# Tuning a minibinder against a bacterial DUF2158 protein

Our target is a bacterial DUF2158 domain-containing protein, or possibly one domain of it.

Target sequence: MKHADFQIGTEFFTAAGRWRCTDVGTRVIVAISLEPRETVCQWTDAKGERVQETFISDDPLDLIGLPYSVAELVFDEYDLAGCSTG

Starting minibinder: GKYRVHLNLFKSGSSKFIARDEEGRLVDPYDDPEIDRAVREHLAEVSADLLAIVAESKNGSIPVIFEIEVN

Computed backbone of the complex, before any changes:
Amino acid sequence: MKHADFQIGTEFFTAAGRWRCTDVGTRVIVAISLEPRETVCQWTDAKGERVQETFISDDPLDLIGLPYSVAELVFDEYDLAGCSTG
Amino acid sequence: GKYRVHLNLFKSGSSKFIARDEEGRLVDPYDDPEIDRAVREHLAEVSADLLAIVAESKNGSIPVIFEIEVN
């Protein structure tokens, strides 16, 4: 696929499975995986301490943004050659 | 302001990321050197822990979500 093929909501495939485009930047696109995937989340708690948690999203609401509970991953021009409509 | 960073960390130690501001607008680090610097400073503080996680990853990378503050 090419950058011009994408809009928010475009579903596509790579070797890693199925994805959905969540945004279109100038030279990149942004997408979430529709396959279960580990994500590391980091934040600062009420005491000012850094907290880290690893999770696998299995809740359909995590695929509804904004904000997304799953990581939005960047696809640059080299990544788009590996994308297909199925 | 506050930014939510979505980052993919590879076993090599390289990363790709994008940020969103508080209104949910996409912020590309290529266009914002202050965001790029703030993210890299955060990674420098936490990279040892994250690289240990990615070393055991099945995918050769691990997605990471965090927030940064940029004045």
């Amino acid at each position: 696929m090419k950058h011009a093929d994408f809009q928010i909501g475009t579903e596509f495939f790579t070797a890693a499975g199925r994805w959905r485009c969540t945004d279109v930047g100038t030279r990149v696109i942004v997408a979430i995986s529709l396959e279960p995937r580990e994500t590391v989340c980091q934040w600062t708690d009420a005491k000012g301490e850094r907290v880290q948690e690893t999770f696998i999203s299995d809740d359909p609401l995590d695929l509804i943004g904004l904000p997304y509970s799953v990581a939005e991953l960047v696809f640059d021009e080299y990544d788009l050659a590996g994308c297909s409509t199925g | 302001g506050k930014y939510r960073v979505h980052l993919n960390l590879f076993k090599s130690g390289s990363s790709k990321f994008i940020a969103r501001d508080e209104e949910g607008r996409l912020v590309d680090p290529y266009d914002d050197p202050e965001i790029d610097r703030a993210v890299r400073e955060h990674l420098a503080e936490v990279s040892a822990d994250l690289l240990a996680i990615v070393a055991e990853s099945k995918n050769g990378s691990i997605p990471v979500i965090f927030e940064i503050e940029v004045n």

All the structures and binding effects here are computed rather than measured, so they may be mistaken.

## The strands facing target Arg37 and Glu72

We begin with P63D, and the prediction for this target is essentially no effect. Pro63, in the binder's fourth strand, rests against target Arg37 and Ala71 and pairs its backbone with target Val40. Aspartate keeps that pairing and adds a salt bridge to Arg37 and a backbone hydrogen bond to target Glu38. But its binder neighbours Ile62 and Val64 lose packing, which may cancel the gain. We keep proline.

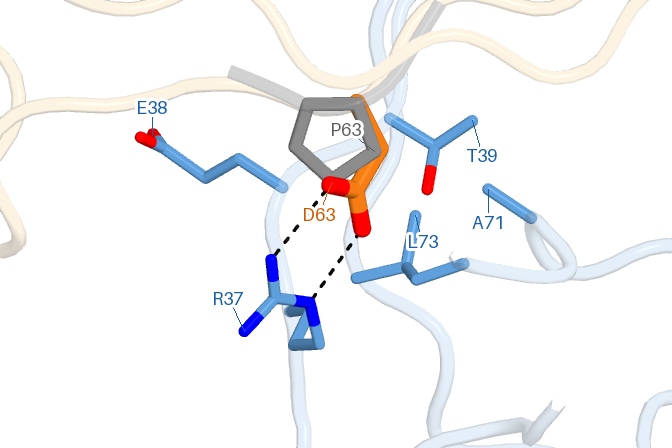
P63D near target Arg37, Glu38, Thr39 and Ala71, with the old side chain gray, the new one orange and target residues blue. Only one of the repeated predictions is pictured each time, with dashes for its possible hydrogen bonds; the description keeps to bonds found in a majority of the models.

Predicted affinity for the S61D mutant stays about the same. Ser61, on the same binder strand, only grazes target Arg37, whereas aspartate forms a salt bridge with it. Water competes for surface charges, so perhaps the pair is worth little. Serine stays.

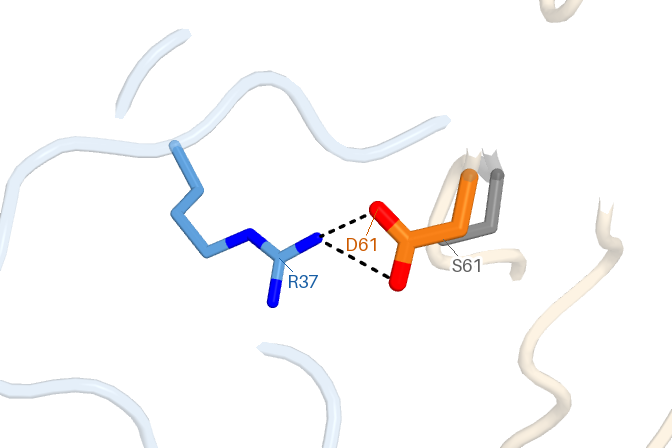
S61D beside target Arg37.

In this binder, R20N reduces predicted binding. Arg20, on the second strand, lies against target Leu66 and forms salt bridges with target Asp23 and Glu72. Asparagine, short and neutral, scarcely reaches Glu72. That acidic patch seems to want a long, positive side chain, so we retain arginine.

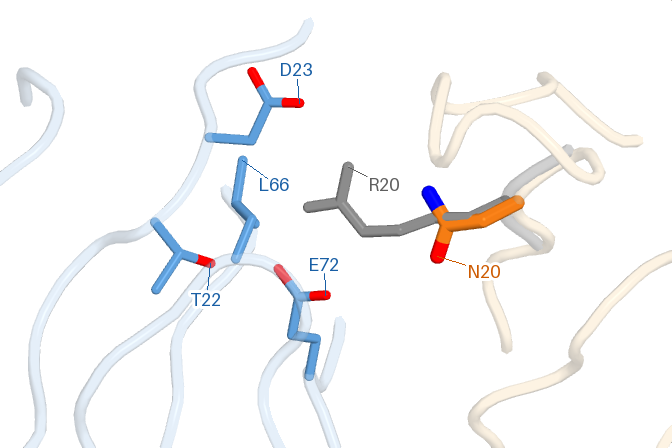
R20N with target Asp23, Leu66 and Glu72.

## The binder's loops

Consider N59H, which tends to leave modelled binding alone. Asparagine in this loop just brushes target Arg37, and the histidine ring does no more. Nearby, binder Ile62 slips off target Glu38 at no evident cost. We set this substitution aside.

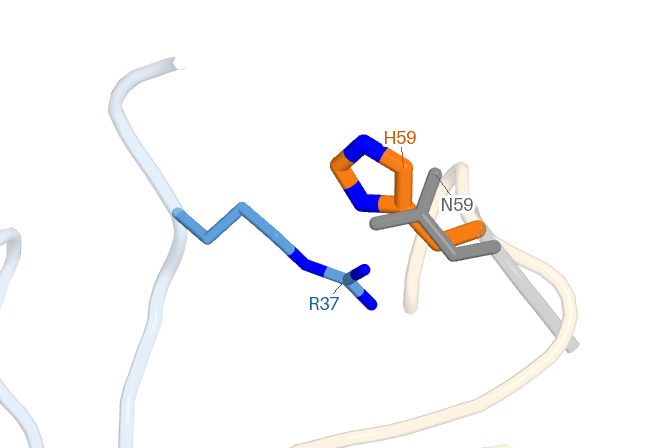
N59H next to target Arg37.

Should we make S12D, recognition of the target is expected to continue much as before. Neither serine nor aspartate makes lasting contact with the target from this loop, so the new charge has no steady partner there. The starting sequence is still the best design so far.

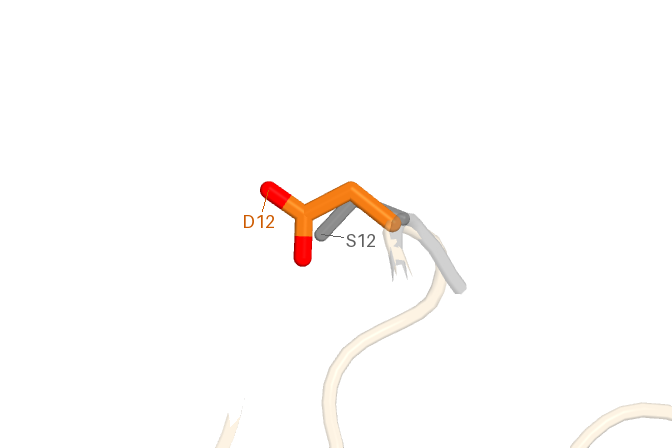
S12D, with no target residue near enough to draw.

## The helix and the acidic patch

Now L50I: no appreciable effect predicted. Leucine in the binder's helix leans on target Val40, and isoleucine does likewise. Either hydrophobic shape apparently serves, and leucine remains.

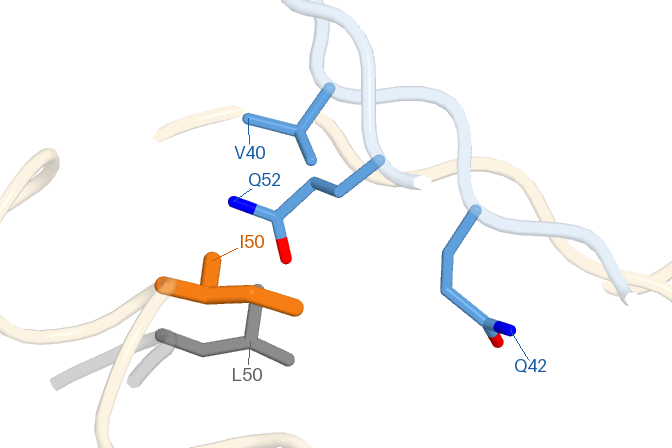
L50I with target Val40, Gln42 and Gln52.

Predicted affinity for the R20E mutant drops sharply. The binder can no longer be placed reliably on the target, so we have no new contacts to read. We can infer the trouble, though: glutamate puts a negative charge where arginine paired with target Asp23 and Glu72. Removing the positive charge hurts, and reversing it hurts much more. Arginine stays.

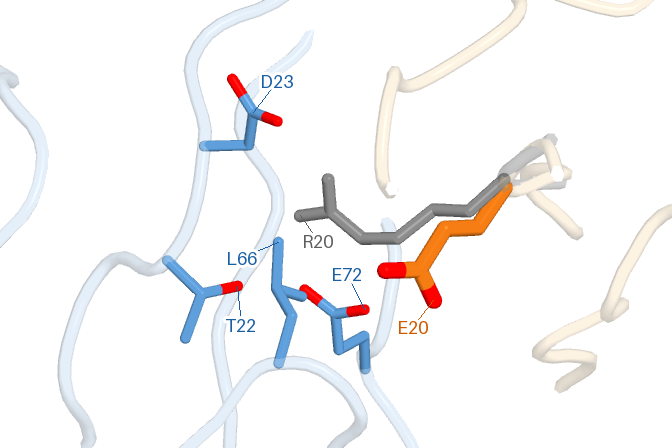
R20E laid onto the earlier design's pose, near target Asp23, Leu66 and Glu72.

In the binder's helix, V46T boosts predicted binding. Valine makes only glancing contact with target Gln42 and Arg50. Threonine settles against Gln42, and binder Val64 now meets that residue too. Threonine is about the size of valine but trades a methyl for a hydroxyl, which plausibly suits these polar neighbours. We carry V46T forward in the best design so far.

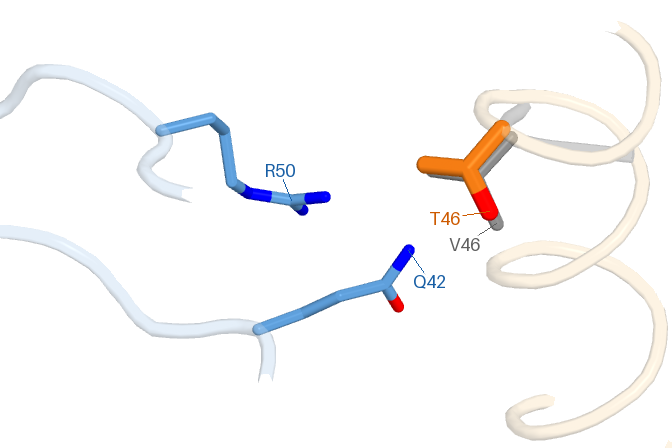
V46T beside target Gln42 and Arg50.

## Around target Arg37

Consider N8E, which tends to improve computed binding. Asn8, on the binder's first strand, sits against target Leu73. Glutamate preserves that contact and reaches target Arg37 to form a salt bridge. Binder Asn59 also closes in on Arg37, and binder Lys16 gains a hydrogen bond to the backbone of target Val74. Since bridges to Arg37 from binder positions 61 and 63 bring no benefit, these wider adjustments may matter too. N8E joins V46T.

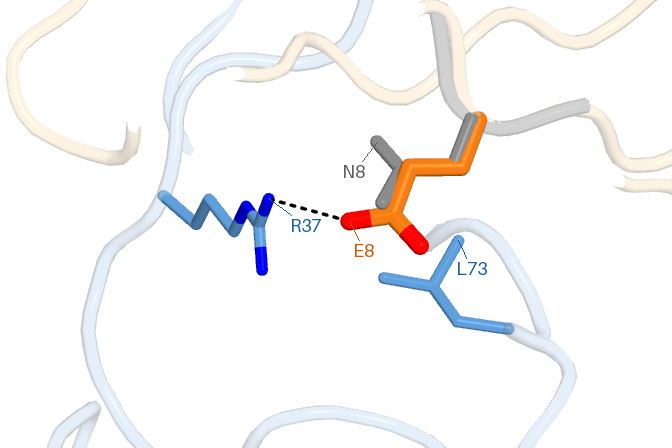
N8E with target Arg37 and Leu73.

Should we make N59H on this new background, predicted recognition will hardly change. Asparagine now packs against target Arg37, and histidine simply takes over the contact. The ring seems to offer nothing extra in either setting, so we keep asparagine.

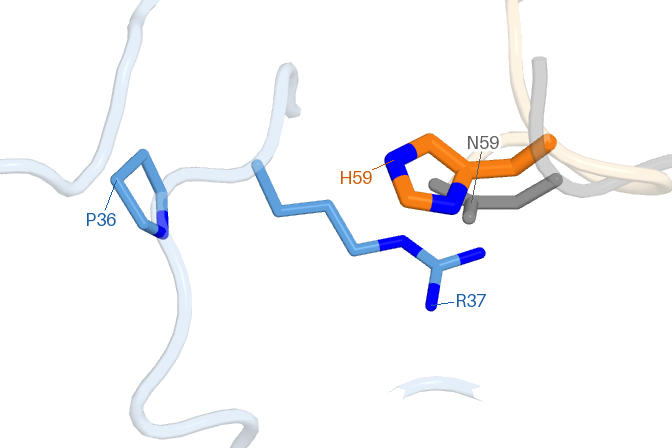
N59H near target Pro36 and Arg37.

Next is S61V, and the prediction is unfavorable. In the best design so far, binder Ser61 hydrogen-bonds to target Arg37. Valine has no hydroxyl and hardly meets the arginine. Arg37 also loses its salt bridge to binder Glu8 and its packing with binder Asn59 and Pro63. A polar residue here may help position Arg37, which would fit the earlier tolerance of aspartate. Serine is retained.

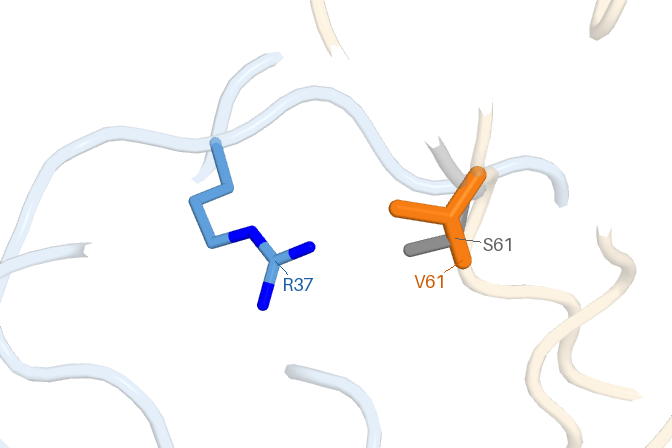
S61V beside target Arg37.

## Across the binder's sheet

In this binder, L26M does not noticeably alter predicted binding. Leu26, on the third strand, touches target Asp23 and Val30, while methionine holds on to Asp23 only. This particular contact with Val30 appears dispensable, but with nothing gained, leucine stays.

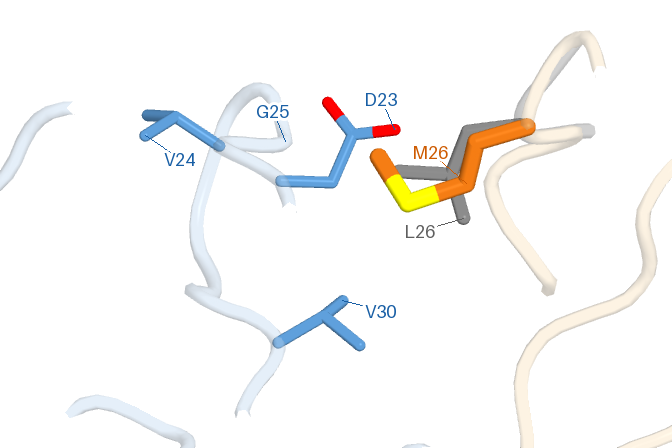
L26M with target Asp23 and Val30.

With H6R, modelled binding weakens. His6, on the binder's first strand, nestles against target Ala71 and Glu72 and hydrogen-bonds to the Glu72 backbone. Arginine still touches Glu72 but bonds to the backbone of target Tyr68 instead, and binder Arg4 loses its own bond there. Binder Lys16 also loses its salt bridge to target Asp76. The longer side chain may be displacing a neighbour while abandoning its own partner. We keep histidine.

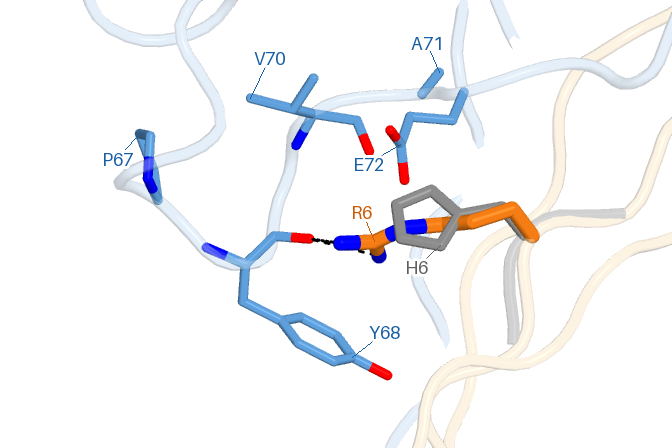
H6R near target Tyr68, Ala71 and Glu72.

## The target's Gly25 to Val28 loop

Consider D28E, which is predicted to improve binding. Asp28, in a binder loop, has no stable contact with the target. Glutamate lies against target Gly25, Thr26 and Val28, and hydrogen-bonds to the Thr26 side chain and the backbone of target Thr26, Arg27 and Val28. Alongside, Arg27 gains a hydrogen bond with the backbone of binder Pro29 and a salt bridge with binder Asp31.

Notice that the charge is unchanged. The likely difference is reach: an extra methylene lets the carboxylate meet the loop's backbone amides. That seems to outweigh losses elsewhere, including the bridge from binder Lys16 to target Asp76. We carry D28E forward with N8E and V46T.

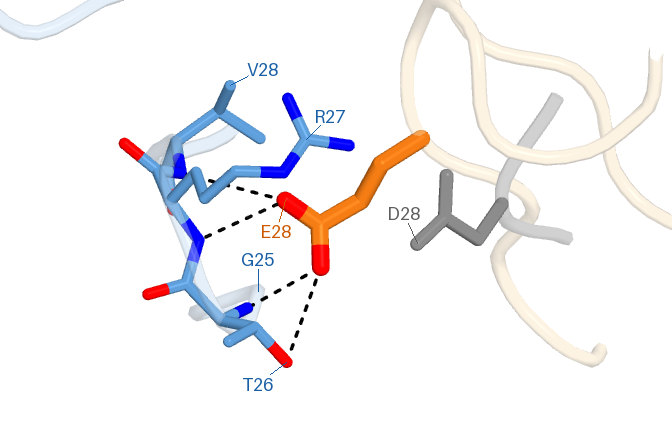
D28E with target Gly25, Thr26, Arg27 and Val28.

## Along target Leu73 and Val74

Should we make E8P, recognition of the target is expected to deteriorate. Both side chains contact target Leu73, and binder Glu8 no longer shows its salt bridge to target Arg37 in the best design so far, so we cannot simply blame a broken bridge. Binder Asn59 and Ser61 do lose their hold on Arg37. Proline lacks a backbone amide hydrogen and may distort the first strand. Glutamate stays.

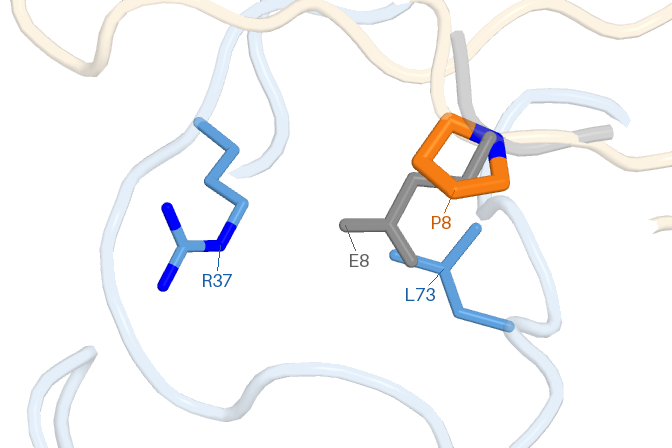
E8P near target Arg37 and Leu73.

For F17W, the prediction is little or no effect. On the binder's second strand, phenylalanine and tryptophan alike only skim target Val74. Elsewhere, binder Lys16 regains target Asp76 and binder Thr46 hydrogen-bonds to target Gln42, while binder Glu28 loses part of its grip on the target loop. These shifts may offset each other, and we keep phenylalanine.

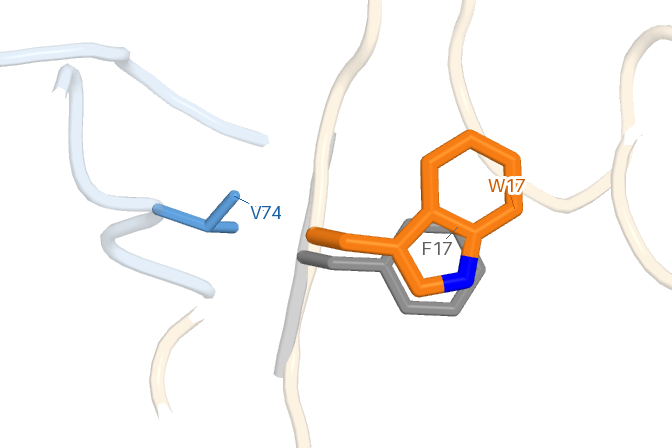
F17W beside target Val74.

## The whole interface

The best design overall is N8E/D28E/V46T. It is predicted to bind far better than the start, with a confidently modelled interface.

Final sequence: GKYRVHLELFKSGSSKFIARDEEGRLVEPYDDPEIDRAVREHLAETSADLLAIVAESKNGSIPVIFEIEVN

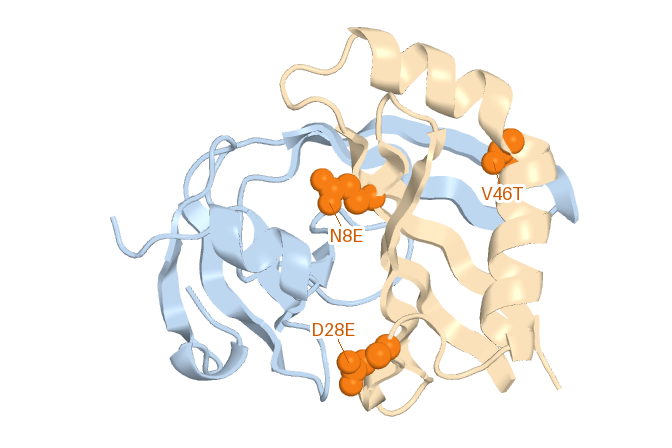
The final complex, with the target pale blue, the binder pale orange and the N8E/D28E/V46T side chains as orange spheres.

So what does this target want? In the models, the binder's fourth strand pairs its backbone with target Val40 and Gln42 through Pro63 and Ile65, while the binder's hydrophobic Ile18, Leu50 and Ile53 cover target valines. On that foundation, the predictions favor a long, positive side chain at binder position 20, facing target Asp23 and Glu72. They favor glutamate at 28 to reach the target loop, a small polar threonine at 46 against target Gln42, and glutamate at 8 near target Leu73 and Arg37. They also favor keeping the hydrogen bonds of binder His6 and Ser61.

On the binder, the predictions argue against asparagine and especially glutamate at 20, arginine at 6, valine at 61 and proline at 8. And they caution that a new salt bridge to target Arg37 is not, by itself, enough to make a better design.